Q: The target is an acetyltransferase family protein from Rhizobium rhizogenes: MPLKQREMIAAQLFVPSEEEIVWIAETLSPVREIGLVTISPHHDGDWREISYQFHPDFWGRGFAIEALAAIIEFAFIHLSDQVLVAETQSANLASRRLLQRLGMSELRRLSRFGSDQIIYSIRR

The starting binder is an antibody Fv, with each chain numbered sequentially: VH: QVQLVQSGAEVKKPGASVKVSCKASGYGFDEHPINWVRQATGQGLEWMGWIDPEDGDIGYAQKFQGRVTMTRNTSISTAYMELSSLRSEDTAVYYCAREYDRKSPGVLAYWGQGTTVTVSS VL: QSVLTQPPSVSAAPGQKVTISCSGSSSNIGIYHVSWYQQLPGTAPKLLIYDSSKRPSGIPDRFSGSKSGTSATLGITGLQTGDEADYYCGTLDSSRNAEAVFGGGTKLTVL

Modelled complex:
């Protein structure tokens, strides 16, 4: 099932040095809220993970890569992160292509509750 | 085996548009993105953008945002780059190039022969 | 100017070694792998190095690449007159939405 559009999420906590940071991704002119990007602790390691969720009506337009590239840059310049990771199912081709386009490299594969996962990484 | 064959040279006046084609063969057209790069005489390479033929997704260099459009026709394995509002500074050789693999975005392994576009009044 | 800085020219005699530098920043070479291209006069560029140090099939091992910090280096040993060409480095740049960027190019002359 595709991601459902919800009323734009206004609930966010932005504190650059805290464990979890959430951004609202927006278009410019007109301003439209189109997705979320989060940096938070990764379950299996010391490096934080990026996760993201974009409204289906905005897929395939270059918006996700633009938002994620900006947030990766922000984290490396303004936060203490030296490495960021992203985890996705091996079967999720769209997510894998996005992470590859961002220049992230496959770090390792694993299984979680019967589902094959791939962890991608990018380092400063 | 991989070949990218581009359309022929074009001469345009300022303010016009040009559309360059790039026909791919020797691989599955949907498998790899196509990038566009230009080079003015005696100058370096300038990246313009990419298109993923699988779904038509694009990414344009900021310099060309608003003037460039990249499209494809999967039934004839052809990518297109259109540049509008041409100026004399757009005079260059325009190349299409296929990425090495999907793990290496922006790494350009196979290049077309180039299409010379001349903009003069 | 170019996001990636290369010397405008380098030269060396046949049989010698030359290195070509590519200086970038934390938003490009500091994060992403580097590729190198050779452009012989009147031809399209040709990929020499990808992933900073790997050679595609058909590229002889006298071509080598490395990167350290925000800089990358192309090394060419056993220079031949046929190596006379323009050389470009390339990478992605996170401050430009992961756009590809190239160096300004280096003309190699084999004396």
């Amino acid at each position: 099932m595709p991601l459902k559009q919800r009323e734009m999420i206004a609930a966010q906590l932005f504190v650059p040095s805290e464990e979890e940071i959430v951004w609202i991704a927006e278009t410019l002119s007109p301003v439209r809220e189109i997705g979320l990007v989060t940096i938070s602790p990764h379950h299996d390691g010391d490096w934080r993970e990026i996760s993201y969720q974009f409204h289906p009506d905005f897929w395939g337009r270059g918006f996700a890569i633009e938002a994620l590239a900006a947030i990766i840059e922000f984290a490396f310049i303004h936060l203490s992160d030296q490495v960021l990771v992203a985890e996705t199912q091996s079967a999720n081709l769209a997510s894998r292509r996005l992470l590859q386009r961002l220049g992230m490299s496959e770090l390792r594969r694993l299984s979680r509750f019967g589902s094959d996962q791939i962890i991608y990484s990018i380092r400063r | 085996q991989v070949q990218l064959v581009q359309s022929g040279a074009e001469v345009k006046k300022p303010g016009a548009s040009v559309k360059v084609s790039c026909k791919a063969s020797g691989y599955g057209f949907d498998e790899h993105p196509i990038n566009w790069v230009r080079q003015a005489t005696g100058q370096g390479l300038e990246w313009m953008g990419w298109i993923d033929p699988e779904d038509g997704d694009i990414g344009y260099a900021q310099k060309f945002q608003g003037r460039v459009t990249m499209t494809r026709n999967t039934s004839i394995s052809t990518a297109y780059m259109e540049l509008s509002s041409l100026r004399s500074e757009d005079t260059a050789v325009y190349y299409c190039a296929r990425e090495y693999d999907r793990k290496s975005p922006g790494v350009l392994a196979y290049w077309g022969q180039g299409t010379t576009v001349t903009v003069s009044s | 100017q170019s996001v990636l800085t290369q010397p405008p020219s380098v030269s060396a005699a046949p049989g010698q070694k030359v290195t070509i530098s590519c200086s970038g920043s934390s938003s490009n070479i500091g994060i992403y792998h580097v590729s190198w291209y050779q452009q012989l006069p009147g031809t399209a560029p040709k990929l020499l190095i990808y992933d900073s140090s790997k050679r595609p099939s058909g590229i002889p091992d006298r071509f080598s690449g490395s990167k350290s910090g925000t800089s990358a280096t192309l090394g060419i040993t056993g220079l031949q007159t046929g190596d006379e060409a323009d050389y470009y480095c390339g990478t992605l740049d996170s401050s430009r939405n992961a756009e590809a960027v190239f160096g300004g190019g280096t003309k190699l002359t084999v004396l």

Where do they meet?

A: Structures and outcomes here are all computed predictions, unverified by measurement. The site is largely helical. The heavy chain faces target Arg97 and Arg101, which form salt bridges with heavy Glu54 and Glu99 respectively. The light chain covers a more hydrophobic patch around target Phe76, Leu102 and Ile122, bordered by Glu73. Each design is compared with the template, the best design so far.

Q: How would you characterise the effect of heavy W50D on binding?

A: Unfavourable: predicted binding suffers. Heavy Trp50, in CDR-H2, rests against target Arg101, whereas the aspartate design has no reliable pose. A short acid probably cannot replace the broad face that a ring offers arginine.

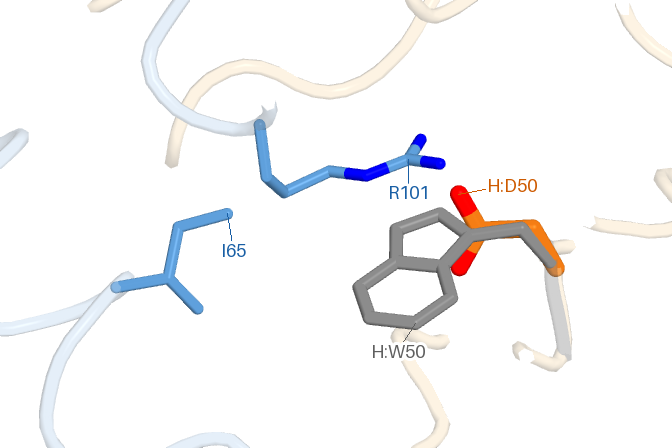
Heavy W50D laid onto the template's pose, with the old side chain gray, the new one orange, and target Ile65 and Arg101 blue. Each close-up shows one of several predicted models, with close polar atoms joined by dashes; some don't hold up in repeat predictions, and the text doesn't count them.

Q: Would heavy P33V with light S94A strengthen the binder's grip?

A: Yes, the predicted grip is much stronger, and both enter the template. In CDR-H1, proline and valine alike only graze target Arg101. In CDR-L3, Ser94 hydrogen-bonds to target Glu73, while alanine just brushes Ala69, Ala70 and Glu73. These contacts do not explain the gain, and neither mutation can be credited alone.

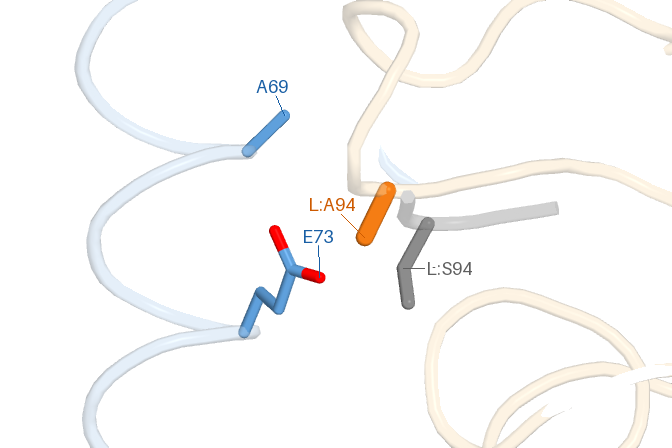
Light S94A beside target Ala69 and Glu73.

Q: If light I31R were made, would you call the result a stronger or weaker binder?

A: Weaker, as modelled. Ile31, in CDR-L1, lies against target Phe76 and Ile122; arginine scarcely reaches Leu102 and Ile122. The pose shifts, and heavy Asp52 replaces heavy Glu54 in the salt bridge to target Arg97. A charge seems poorly suited to this hydrophobic patch.

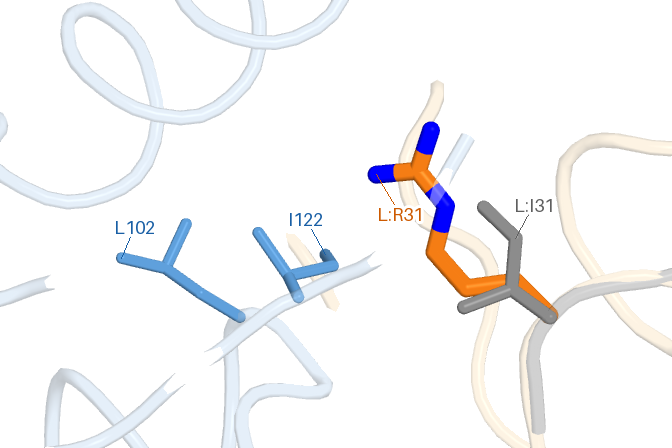
Light I31R near target Leu102 and Ile122, with the template laid onto the new pose.

Q: Do light Y32V and S95H leave affinity intact?

A: No, predicted affinity drops sharply. Tyr32, in CDR-L1, hydrogen-bonds to the backbone of target Leu102 and sits against Gly103 and Ile122, while Ser95, in CDR-L3, only skims target Glu73. The new design has no dependable pose. Losing the tyrosine is a plausible cause, though the histidine may contribute.

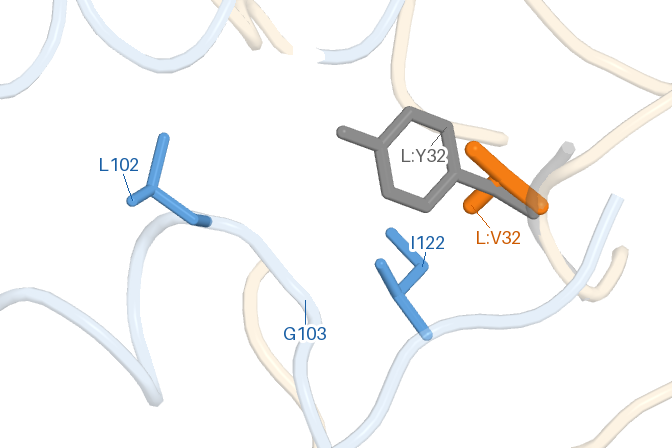
Light Y32V laid onto the template's pose, with target Leu102, Gly103 and Ile122.

Q: What effect does light N97G have on binding?

A: Very favourable: predicted binding improves greatly, and the template takes it up. Asn97, in CDR-L3, leans on target Glu66, while glycine makes only glancing contact with Ile65, Glu66 and Ala69. Light Ser27 now hydrogen-bonds to target Glu73, and light Tyr32 leaves target Gly103. Glycine may let the loop settle into a less strained shape.

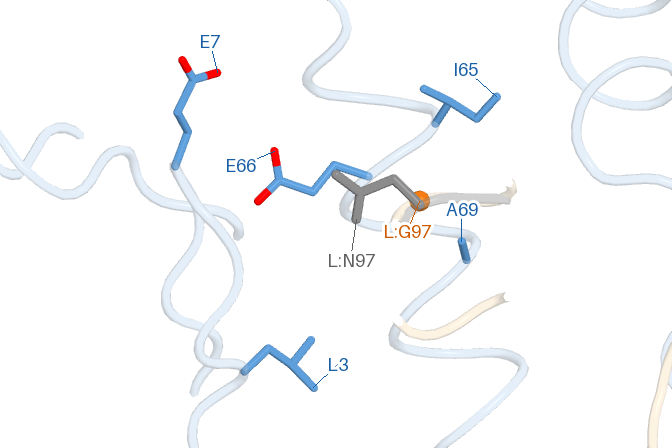
Light N97G with target Leu3, Glu7, Ile65, Glu66 and Ala69.

Q: Would heavy R102E tighten the hold on the target?

A: No, it weakens the predicted hold. Arg102, in CDR-H3, lies against target Arg97 despite their like charges. Glutamate gives that up and merely grazes target Gln100. Heavy Asp55 gains a salt bridge to target Arg97, and light Tyr32 returns to target Gly103, so the contacts offer no clear explanation.

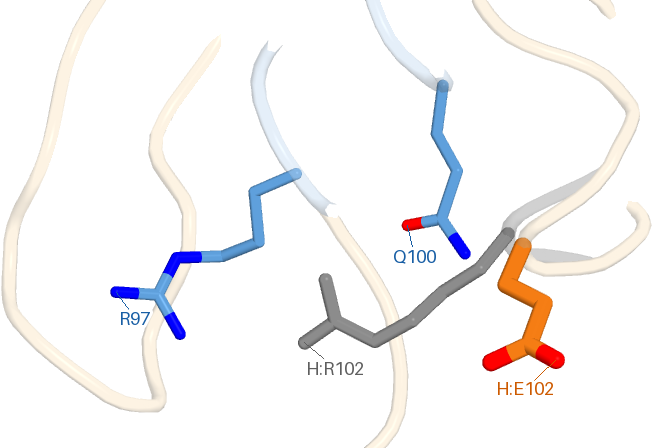
Heavy R102E beside target Arg97 and Gln100.

Q: With light A98W, is the binder stronger or weaker?

A: Much weaker, by prediction. Ala98, in CDR-L3, touches target Ile65. Tryptophan also reaches Ala69 and Leu102 and hydrogen-bonds to the Arg101 backbone. However, light Tyr32 loses its hold on target Leu102 and Ile122, and light Ser27 its hydrogen bond to target Glu73. The large ring appears to make room at its neighbours' expense.

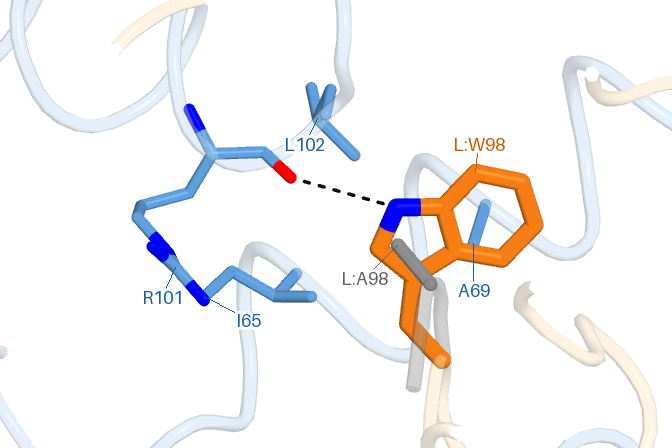
Light A98W among target Ile65, Ala69, Arg101 and Leu102.

Q: Does light A94L leave affinity where it is?

A: No, predicted affinity increases, and leucine joins the template. Light Ala94 by now rests on target Glu73, whereas leucine spreads across Ala69, Ile72, Glu73 and Phe76. Nearby, light Ala98 moves from target Ile65 to Leu102, and light Ser27 loses its hydrogen bond to target Glu73. Covering the helix's nonpolar surface probably outweighs that loss.

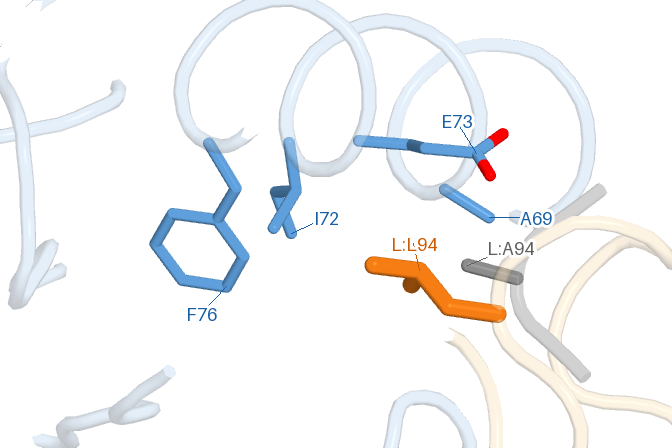
Light A94L with target Ala69, Ile72, Glu73 and Phe76.

Q: How do light G30D and L94F together affect binding?

A: Neutrally: predicted binding is about the same, so the template stands. In CDR-L1, Asp30 turns a faint contact with target Arg124 into a salt bridge. Light Phe94 keeps target Ala69 and Ile72 but trades Glu73 and Phe76 for Leu102 and Ile122. Light Ile31 and Tyr32 both lose target Ile122, and Tyr32 its backbone hydrogen bond, so gains and losses may cancel.

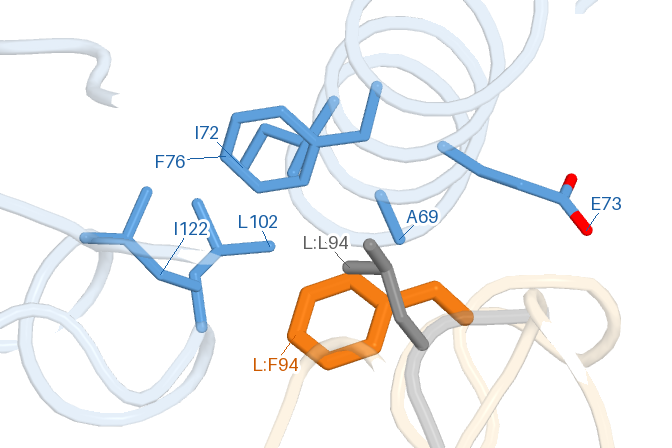
Light L94F with target Ala69, Ile72, Glu73, Phe76, Leu102 and Ile122.

Q: Would heavy W50Y with heavy D57N strengthen the grip?

A: No, modelled binding stays roughly where it is, and neither is kept. In CDR-H2, tyrosine meets target Arg101 as tryptophan does, and asparagine meets target Gly60 as aspartate does. This suggests that another aromatic ring serves at heavy position 50, and that the charge at 57 matters little.

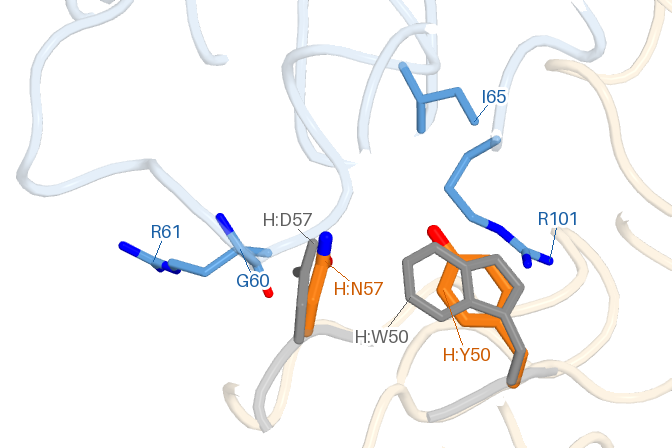
Heavy W50Y and D57N with target Gly60, Arg61, Ile65 and Arg101.

Q: Would you call the heavy I58H design stronger or weaker?

A: Neither; it is predicted to be comparable, and the template stays. Ile58, in CDR-H2, skims target Gly60, Arg61 and Gly62, and histidine skims only Gly60. There seems to be little at stake on this edge.

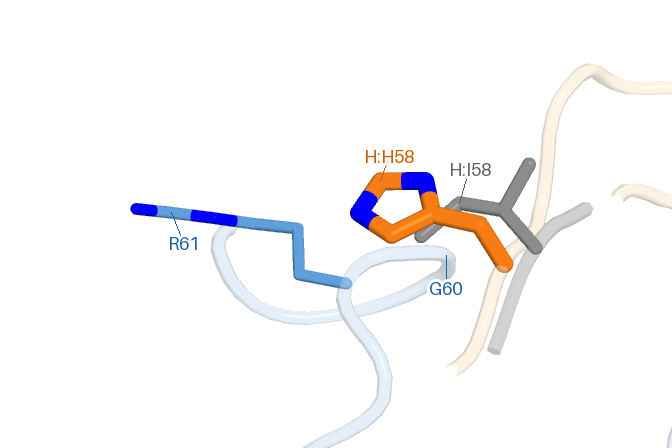
Heavy I58H near target Gly60 and Arg61.

Q: Is affinity intact after heavy W50E?

A: No, computed affinity drops. Glutamate replaces the ring's contact with target Arg101 by a salt bridge, but heavy Glu99 loses its own bridge to that arginine. The binder apparently just swaps one acid partner for another while giving up the aromatic surface.

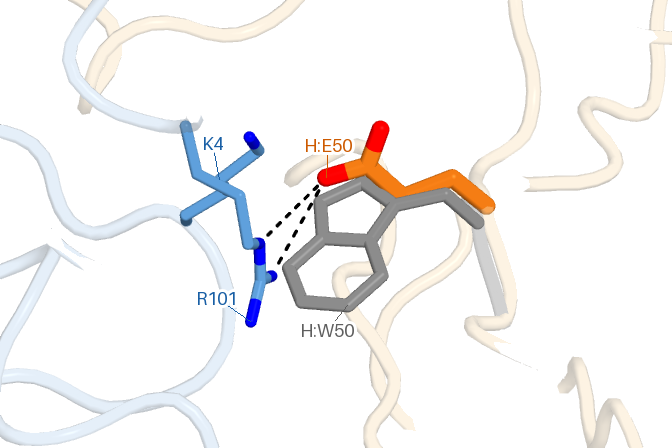
Heavy W50E with target Lys4 and Arg101.

Q: How would you characterise heavy D30T combined with light A98F?

A: Unfavourable: binding is expected to suffer. Heavy position 30, in CDR-H1, has no lasting target contact with either residue. Light Phe98 extends beyond target Leu102 to Ile65, Ala69 and Arg101, while heavy Glu54 loses its bridge to target Arg97. Bulk may again be the trouble, as with tryptophan, but the mutations are not separated.

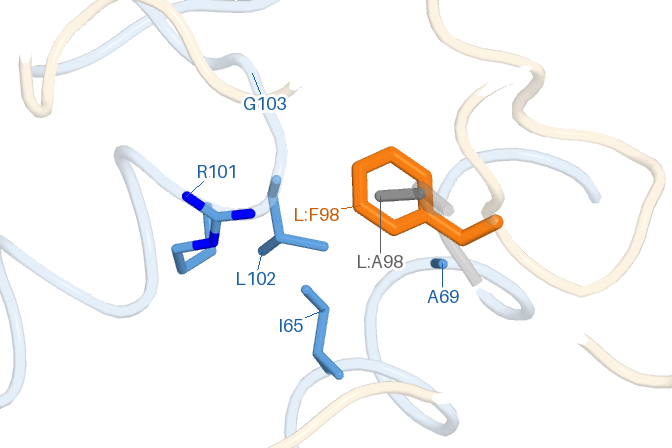
Light A98F among target Ile65, Ala69, Arg101, Leu102 and Gly103.

Q: Would light L94Y strengthen the hold?

A: No, the predicted hold weakens greatly. Tyrosine keeps leucine's contacts with target Glu73 and Phe76 but loses Ala69 and Ile72, and light Ile31 comes off target Phe76. New hydrogen bonds from heavy Asp57 to the target backbone do not compensate. Since phenylalanine is tolerated, at least alongside light G30D, the hydroxyl may be what fits poorly.

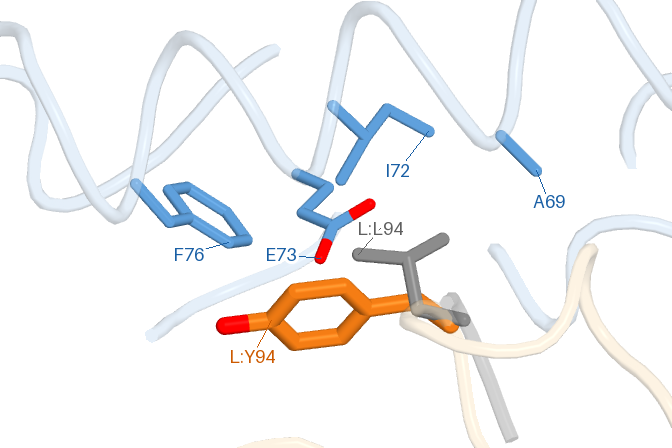
Light L94Y with target Ala69, Ile72, Glu73 and Phe76.

Q: If heavy E99Q and light A98G were made, would the binder be stronger or weaker?

A: Far weaker in the prediction, with no trustworthy pose. Glutamine removes the charge with which Glu99, in CDR-H3, pairs with target Arg101. Glycine removes the methyl group that light Ala98 sets against target Leu102. Either loss, or both, could be responsible.

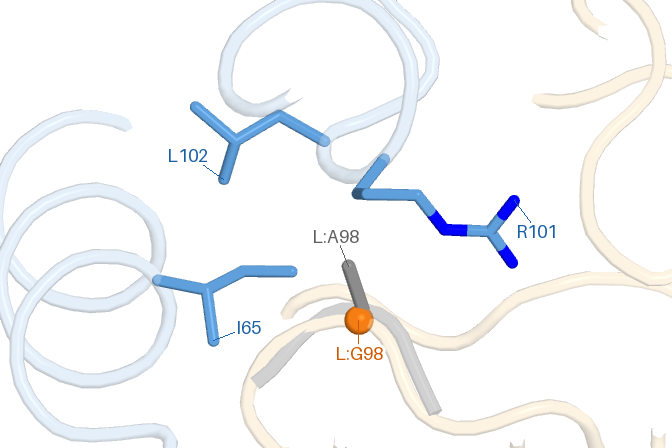
Light A98G laid onto the template's pose, with target Ile65, Arg101 and Leu102.

Q: Does heavy I58T leave affinity intact?

A: Yes, predicted affinity is essentially intact, and the template is unchanged. Threonine lacks even isoleucine's faint contact with the target loop from Gly60 to Gly62, again suggesting that this side chain contributes little.

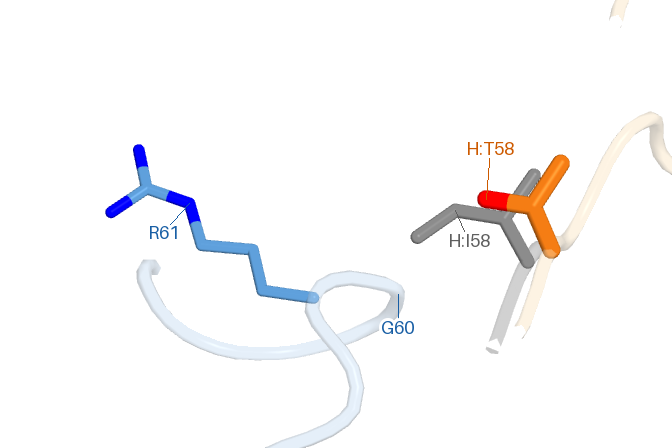
Heavy I58T near target Gly60 and Arg61.

Q: What is the effect of heavy E54Y?

A: Neutral: computed binding is about the same, so it is not carried forward. In CDR-H2, Glu54 forms a salt bridge with target Arg97. Tyrosine lies against that arginine instead, and heavy Asp52 takes over the bridge, which probably compensates.

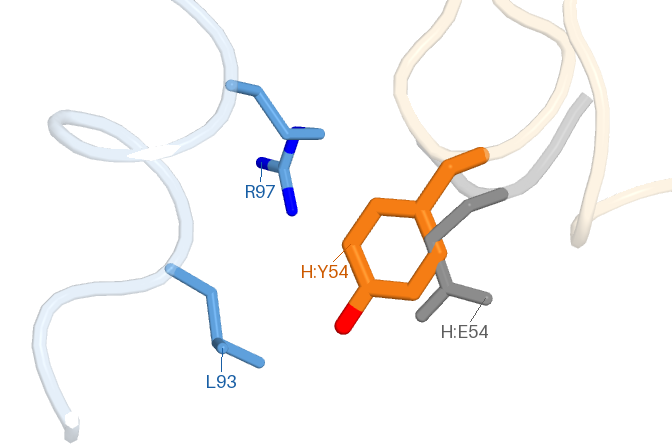
Heavy E54Y beside target Leu93 and Arg97.

Q: Which design is best overall?

A: The one with heavy P33V, light S94L (by way of alanine) and light N97G. Its interface is modelled confidently, and it is predicted to bind far better than the start: VH: QVQLVQSGAEVKKPGASVKVSCKASGYGFDEHVINWVRQATGQGLEWMGWIDPEDGDIGYAQKFQGRVTMTRNTSISTAYMELSSLRSEDTAVYYCAREYDRKSPGVLAYWGQGTTVTVSS VL: QSVLTQPPSVSAAPGQKVTISCSGSSSNIGIYHVSWYQQLPGTAPKLLIYDSSKRPSGIPDRFSGSKSGTSATLGITGLQTGDEADYYCGTLDLSRGAEAVFGGGTKLTVL

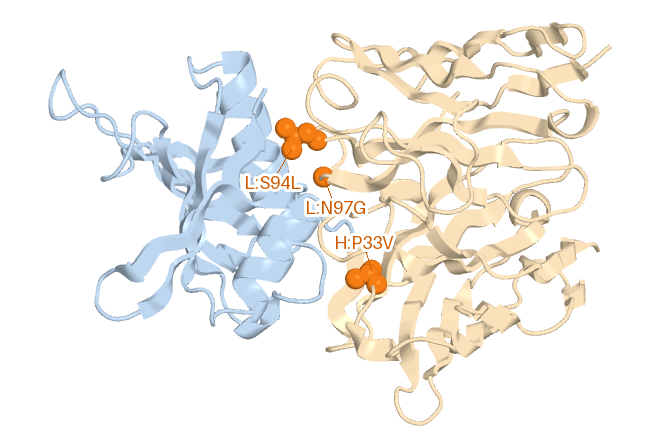
The whole final complex, with the target pale blue, the binder pale orange and side chains that differ from the start as orange spheres.

Q: What does this target want from a binder?

A: On the light chain, the predictions favour leucine at 94 against the target helix from Ala69 to Phe76, with glycine at light 97 and a small alanine at 98. They also favour keeping hydrophobic light Ile31 on target Phe76 and Ile122, and light Tyr32 hydrogen-bonded to the backbone of target Leu102.

On the heavy chain, they favour an aromatic ring at 50 and probably the acid at 99, both facing target Arg101, plus a CDR-H2 acid for target Arg97. Heavy Val33 comes with a gain, though its own role is unclear, and heavy 54, 57 and 58 tolerate the changes tried.

The predictions argue against acids at heavy 50, glutamate at heavy 102, arginine at light 31, tyrosine at light 94 and large rings at light 98. An added contact or salt bridge here often displaces an existing one, so it should be weighed against what the neighbouring residues lose.